# Designing a minibinder for a Micrococcaceae AAA domain-containing protein

Target sequence: MIETKEHPTDDPEAVLSWAPIDLTSVLNGTYTVQPPTYMLRTDSVALLYPAKVHGVHGESESGKSMLMHAVAAQELQSGRDVLFIDFESDQGTVGNRLLMLGASADNIQRHLNYVRPDCNPFAITEEGQAWRGMLSRRFSLAVIDGVTEAFSVFGVKSIDNDEVTAWGRMVPRQIAERTGAAVVVIDHVTKDTEGRSRFAIGAQAKMSYLTGASYSVEVIQPLGVGMAGKLAIRIGKDRPGLVRPHGGTWRKSDRTQEIAVALIDSTDRKTIRYTLVPPREAIDGKDTTKLDRAMDDVAQAIQDHSGAPTFRSINAVVRGGQELIREAITALEADGYLRIENGPNKSKLHHLLKPYPDTDTPSLQIAV

Starting binder: MDARTILFQMKIKLEILKELAKDNDKSGGGNSMVILLIMSEISDLFLDFEEFNDDASDEDQEIFKEIDKEFNEIQKEFRR

Predicted complex (target, then binder):
Amino acid sequence: MIETKEHPTDDPEAVLSWAPIDLTSVLNGTYTVQPPTYMLRTDSVALLYPAKVHGVHGESESGKSMLMHAVAAQELQSGRDVLFIDFESDQGTVGNRLLMLGASADNIQRHLNYVRPDCNPFAITEEGQAWRGMLSRRFSLAVIDGVTEAFSVFGVKSIDNDEVTAWGRMVPRQIAERTGAAVVVIDHVTKDTEGRSRFAIGAQAKMSYLTGASYSVEVIQPLGVGMAGKLAIRIGKDRPGLVRPHGGTWRKSDRTQEIAVALIDSTDRKTIRYTLVPPREAIDGKDTTKLDRAMDDVAQAIQDHSGAPTFRSINAVVRGGQELIREAITALEADGYLRIENGPNKSKLHHLLKPYPDTDTPSLQIAV
Amino acid sequence: MDARTILFQMKIKLEILKELAKDNDKSGGGNSMVILLIMSEISDLFLDFEEFNDDASDEDQEIFKEIDKEFNEIQKEFRR
Repeated sequence: MIETKEHPTDDPEAVLSWAPIDLTSVLNGTYTVQPPTYMLRTDSVALLYPAKVHGVHGESESGKSMLMHAVAAQELQSGRDVLFIDFESDQGTVGNRLLMLGASADNIQRHLNYVRPDCNPFAITEEGQAWRGMLSRRFSLAVIDGVTEAFSVFGVKSIDNDEVTAWGRMVPRQIAERTGAAVVVIDHVTKDTEGRSRFAIGAQAKMSYLTGASYSVEVIQPLGVGMAGKLAIRIGKDRPGLVRPHGGTWRKSDRTQEIAVALIDSTDRKTIRYTLVPPREAIDGKDTTKLDRAMDDVAQAIQDHSGAPTFRSINAVVRGGQELIREAITALEADGYLRIENGPNKSKLHHLLKPYPDTDTPSLQIAV
Repeated sequence: MDARTILFQMKIKLEILKELAKDNDKSGGGNSMVILLIMSEISDLFLDFEEFNDDASDEDQEIFKEIDKEFNEIQKEFRR
């Protein structure tokens, strides 16, 4: 054993990462995960975790930069410091947009830390010193816009998963850990003619350095001068798991849920109004929650029935109209949870093949 | 981690960095990303040492100055 100092009760932090952690607070229920704090919906649900790395991705021109400029403007008007690492635009465009979004010139001057890097700072003494000076400060929000150009500046080969993962550790993770910021890495994804489960080059490695949540941005109504734009924000991976419960219905094709709609109103020449509202499904009362409950109820009705029930027998015990119940049966059959057999006199007999929901098969996230 | 341990780790990484830089010229840049990763790790250790700067002994501060100088020299060679 190499030397030890004898103060075991004075170590509330795991200074030795191989030493066992005291689990008392977990076991007595007083331990809490640090909650999401920034990027608030109108119902006070926050999307960004302090000191964690988030991804925001989507097609070019989907409004990702505008969205993060709007979030930055809110932080600036709250008197909090923002780091903005810009590979995509310039100080005039960003500064004017922040003013239009309602950040005062005084708050921008006092609280915005705007950087336009053109080099990897670790190989250049003076740039490394500037990097370390930046990381010695506290920020509520740090935005890196955008990752593809950042890779070029840092010399990262985007097709090399090890290099992408290393960059994630060198840059966004260090910013989050050292400054306490919620870090957002913007990915302006280009279309891949061969895209299947991996839409963007290096997507799996980009997910590896996220410690908070991944978000995709989709256009509902276009942004632009004189326009009232709407963006759907969808949550994918959520490592702490405190944001995803506030999302809408699960979309199987990309394993996401709508978490918010961003309203970005540029109809006035001098102002841009930004509002982040709850998912459309929660607001307008869409039947997706009803379908999920109907699927649960139908599966339970089949399981409880003596023998394989007919549709009439299912309909007699399951809440909802016949159309909803038929839709639930169709979804369960398509997903392999039930089989329909022809019975006597044109009846249809419903057999549950496996439990619904299937609690024995864990869901996969997009980055797996 | 205390100041002396931080300095020891910096020294180890500097020696690894010197060897990788030698091989990088022979390989036509094949080590460039690993070199940048180790440089970023040394940069992170500089931040750790700065947290102890006021409490570091005079000897430790002199060792740090020597490490800083050596790191600068390696950075200059890499940029060539």

All structures and effects here are model predictions, untested by experiment.

## Helix 2 and the target's Asn120

Problem: Is the binder predicted to bind worse after changing leucine 36 to threonine?

Solution: No, better, and this becomes the working design. In helix 2, Leu36 only rests against the target's Asn120, whereas Thr36 hydrogen-bonds to it and packs against Met170. A hydroxyl plausibly suits that polar amide better. Elsewhere, the binder's Asp44 gains contact with Gln174 but loses its salt bridge to Arg178, and its Phe78 leaves Ala123.

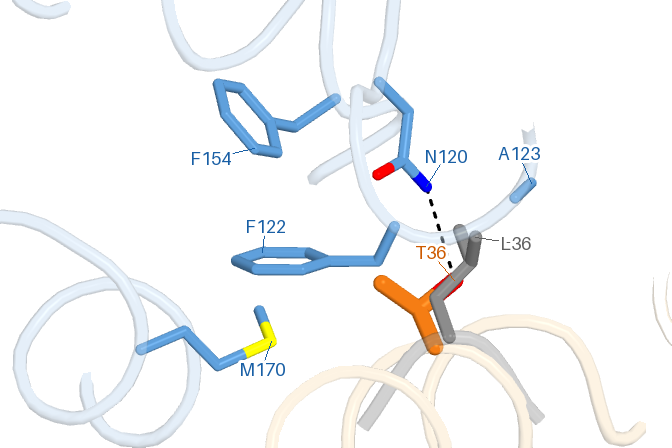
Leucine 36 to threonine near Asn120 and Met170, with the old side chain gray, the new one orange and target residues blue. Each close-up shows one of several predicted models, with close polar atoms joined by dashes; the text goes by what most predictions agree on, which may be fewer bonds.

Problem: Do methionine 33 to leucine, threonine 36 to histidine and methionine 39 to tryptophan together compromise predicted recognition?

Solution: Yes, severely, so the working design stays. No reliable pose emerges. Besides replacing Thr36, these edits alter side chains lying against the target's Val156 and Glu163 (Met33) and Phe122 and Ala123 (Met39). The new rings may crowd the interface, but no single edit can be blamed.

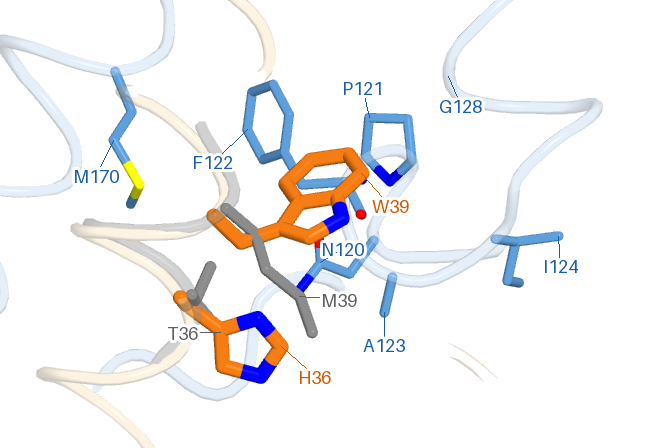
Methionine 39 to tryptophan and threonine 36 to histidine, overlaid on the earlier pose near the target's Asn120, Phe122 and Ala123.

## Helix 3 and the target's Ile124

Problem: Would changing arginine 79 to leucine hurt the binder's modelled grip?

Solution: Yes, it would weaken it, and the edit is dropped. Near the end of helix 3, Arg79 touches the target's Ile124, while Leu79 touches both Ile124 and Ala123. The contacts do not explain the loss, though this position may prefer a polar side chain.

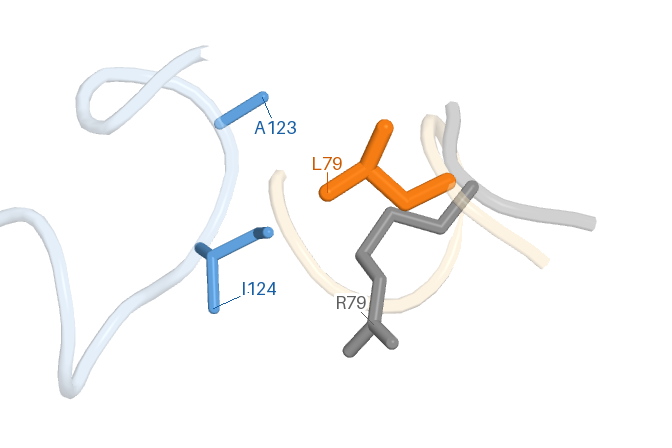
Arginine 79 to leucine beside the target's Ala123 and Ile124.

## Around the target's Arg132 and Phe122

Problem: Do leucine 47 to phenylalanine and glutamate 50 to aspartate impair predicted binding?

Solution: Yes, greatly, and neither is kept. The binder's Leu47 nestles against the target's Arg132, Leu135 and Arg178, while its Glu50 only grazes Ser136. The variant has no dependable pose. A rigid ring may fit poorly where leucine sits, although the shorter acid could also contribute.

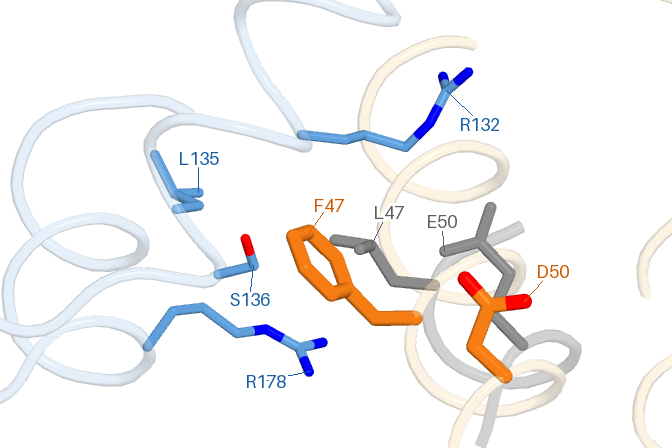
Leucine 47 to phenylalanine and glutamate 50 to aspartate near the target's Arg132, Leu135, Ser136 and Arg178.

Problem: With threonine 36 to serine and asparagine 72 to serine, is the variant expected to bind less well than the working design?

Solution: Yes, far less well, so both are discarded. The model cannot place it confidently. Serine keeps the hydroxyl of Thr36 but lacks its methyl, which may help packing against the target's Met170. It may also be too short to reproduce Asn72's hydrogen bond from helix 3 to the target's Thr125. This step cannot separate those effects.

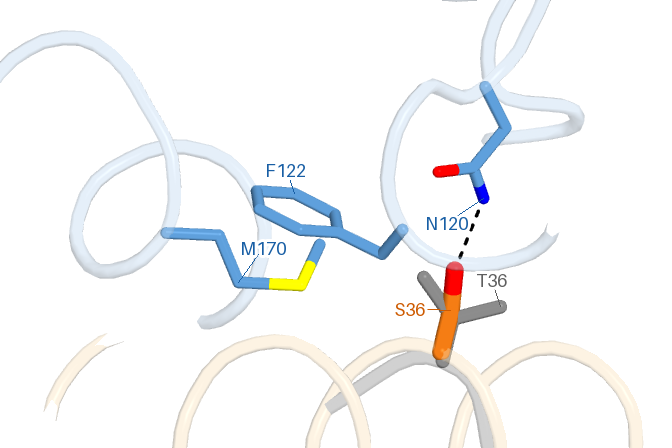
Threonine 36 to serine near the target's Asn120, Phe122 and Met170.

Problem: How does changing serine 43 to arginine affect predicted binding?

Solution: Very unfavourably, so serine stays. Ser43 lies against the target's Phe122 and hydrogen-bonds to Arg132, whereas the variant finds no convincing pose. Arginine's side chain is a poor hydrogen-bond acceptor and would bring positive charge close to Arg132, which probably accounts for the loss.

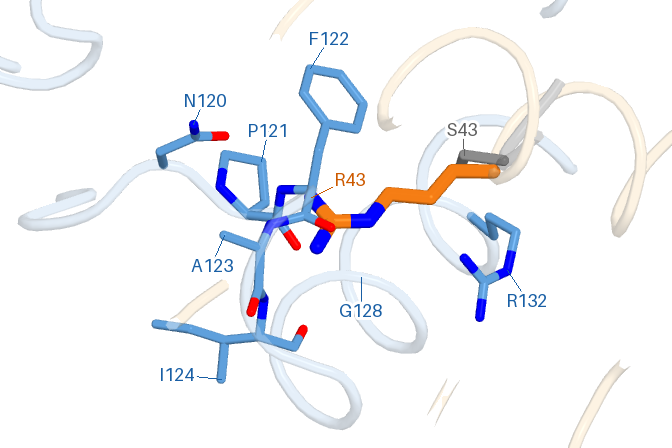
Serine 43 to arginine, overlaid on the earlier pose near the target's Phe122, Gly128 and Arg132.

Problem: Is the binder predicted to bind worse after threonine 36 to glutamate and serine 43 to glutamine?

Solution: Yes, much worse, and the working design is unchanged. Both original residues hydrogen-bond to the target, at Asn120 and Arg132 respectively, and the variant's placement is uncertain. A long, charged glutamate may suit the space beside the target's Met170 poorly, but this pair alone cannot assign responsibility.

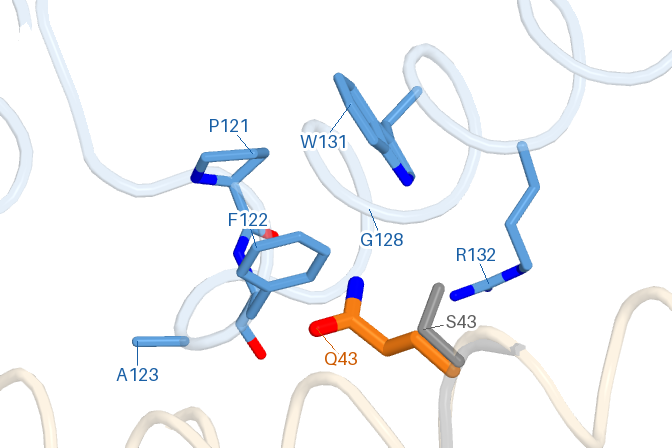
Serine 43 to glutamine, overlaid on the earlier pose near the target's Phe122, Gly128 and Arg132.

## From the target's Arg178 to Phe122

Problem: Do alanine 21 to valine and aspartate 44 to serine compromise predicted recognition?

Solution: No, recognition improves, and both are carried forward. Asp44 touches the target's Gln174 and bonds to Arg178 through its own backbone. Ser44 keeps that bond and adds side-chain hydrogen bonds to both residues, while the binder's Phe78 regains Ala123. Position 21, in helix 1, makes no lasting target contact either way, so serine is the likelier contributor, though it is not tested alone.

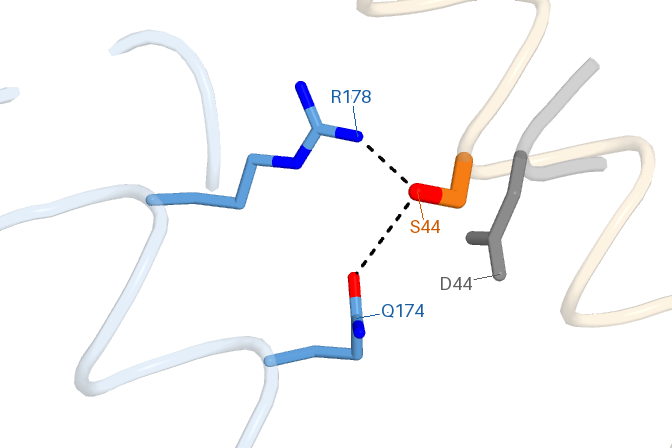
Aspartate 44 to serine beside the target's Gln174 and Arg178.

Problem: Would serine 43 to glutamine with arginine 79 to asparagine hurt the modelled grip?

Solution: No, they would improve it, and both join the working design. Gln43 retains serine's contacts with the target's Phe122 and Arg132, reaches Gly128 and hydrogen-bonds to the Phe122 backbone. Its neutral amide can both donate and accept such bonds. Asn79 keeps the hydrogen bond Arg79 now makes to the target's Ala123 backbone, but leaves Ile124. The binder's Glu50 also gains a salt bridge to Arg132.

The two edits share the credit. Since glutamine is tolerated here, Glu36 looks the likelier cause of the earlier loss, although the surrounding sequence has changed.

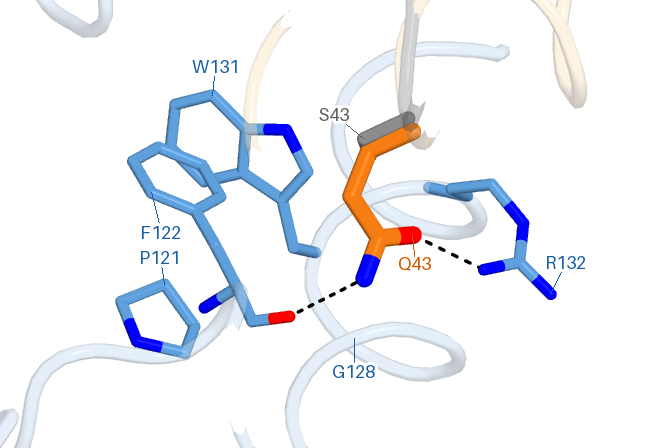
Serine 43 to glutamine near the target's Phe122, Gly128 and Arg132.

Problem: Do serine 40 to phenylalanine and serine 44 to tyrosine impair predicted binding?

Solution: Yes, badly, so both serines stay. Ser40 sits against the target's Phe122 and Met170. Phe40 reaches further, to residues including Trp131 and Phe154, while Tyr44 touches Leu135 and Met170 but gives up the hydrogen bonds to Gln174 and Arg178. The binder shifts: its Thr36 loses Asn120, and both Thr36 and Leu37 leave Met170. The rings seem to gain contacts by displacing the helix.

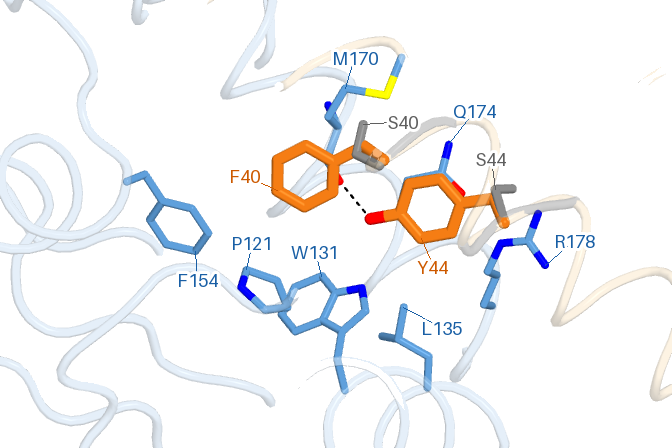
Serine 40 to phenylalanine and serine 44 to tyrosine near the target's Trp131, Phe154, Met170 and Arg178.

Problem: With phenylalanine 46 to tyrosine, leucine 47 to lysine and glutamate 50 to lysine, is the variant expected to bind less well?

Solution: Yes, far less well, and none is kept. No trustworthy pose results. The binder's Phe46 and Leu47 both lean on the target's Arg132, and Glu50 pairs with its charge. Two lysines near that arginine would plausibly be repelled, though each edit's share is unknown.

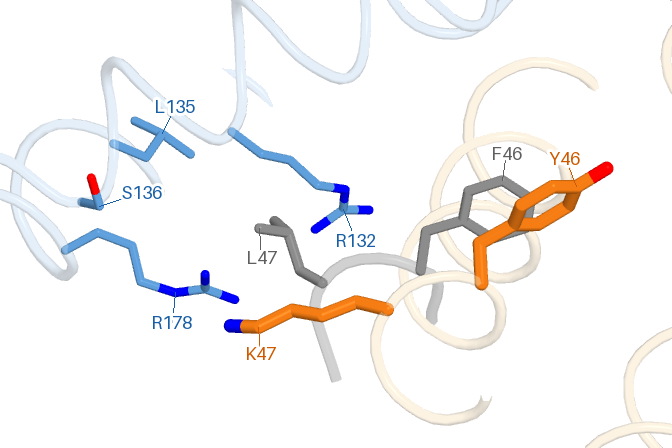
Leucine 47 to lysine and phenylalanine 46 to tyrosine near the target's Arg132, Leu135 and Arg178.

## The target's Ala123 and Met170

Problem: How do aspartate 2 to threonine and phenylalanine 78 to tyrosine affect predicted binding?

Solution: The effect is about neutral, and neither is adopted here. Position 2, in a binder loop, has no stable target contact in either form. Both rings at 78 rest on the target's Ala123, and the added hydroxyl finds no evident partner.

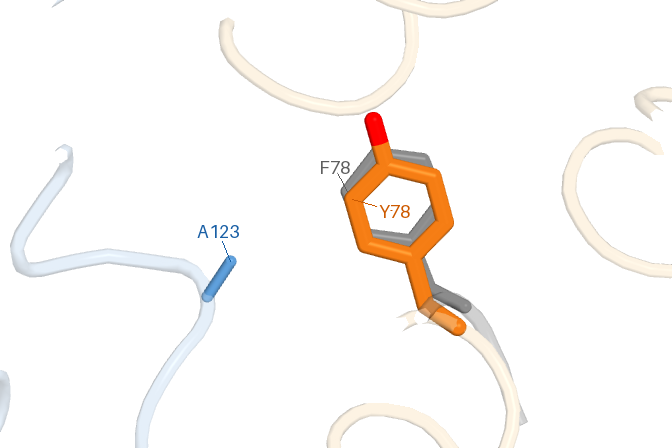
Phenylalanine 78 to tyrosine beside the target's Ala123.

Problem: Is the binder predicted to bind worse after leucine 37 to methionine, asparagine 72 to threonine and phenylalanine 78 to tyrosine?

Solution: No, better, and all three are kept. Met37 maintains leucine's contact with the target's Met170 and extends to Ala166. Thr72 gives up the hydrogen bond to the target's Thr125, so that bond appears dispensable, and Tyr78 stays on Ala123. Methionine's flexible reach is a plausible source of the gain, but it is not isolated.

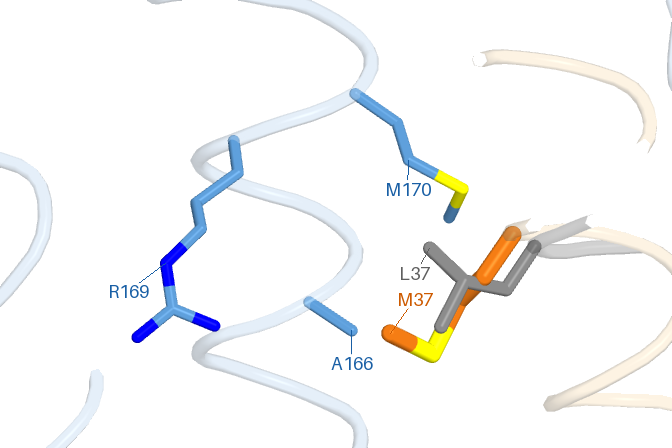
Leucine 37 to methionine near the target's Ala166, Arg169 and Met170.

## The whole interface

This design is the best overall, with a confidently modelled interface and far better predicted binding than the start.

Final binder: MDARTILFQMKIKLEILKELVKDNDKSGGGNSMVITMIMSEIQSLFLDFEEFNDDASDEDQEIFKEIDKEFTEIQKEYNR

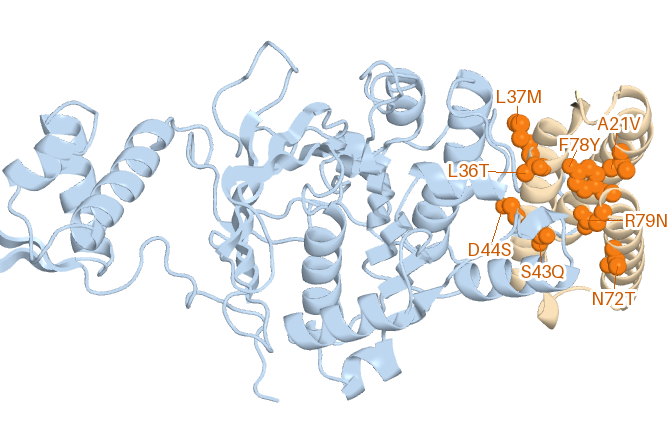
The final complex, with the target pale blue, the binder pale orange and side chains that differ from the start as orange spheres.

The predictions favour an interface carried by binder helix 2. Thr36 supplies a compact hydrogen-bonding group for the target's Asn120, while methionines at 33, 37 and 39 cover Val156, Met170 and Phe122. Positions 40 and 44 appear to need small side chains, and 43 a neutral polar one. The target's Arg132 and Arg178 suit hydrophobic packing from Phe46 and Leu47, flanked by the acids Asp48 and Glu50. On helix 3, Gln75, a ring at 78 and a polar residue at 79 hold the stretch around the target's Ala123.

The predictions argue against positive charge near Arg132, leucine at 79, and bulky rings along the middle of helix 2 at 40, 44 or 47, though those rings are tested only in combinations.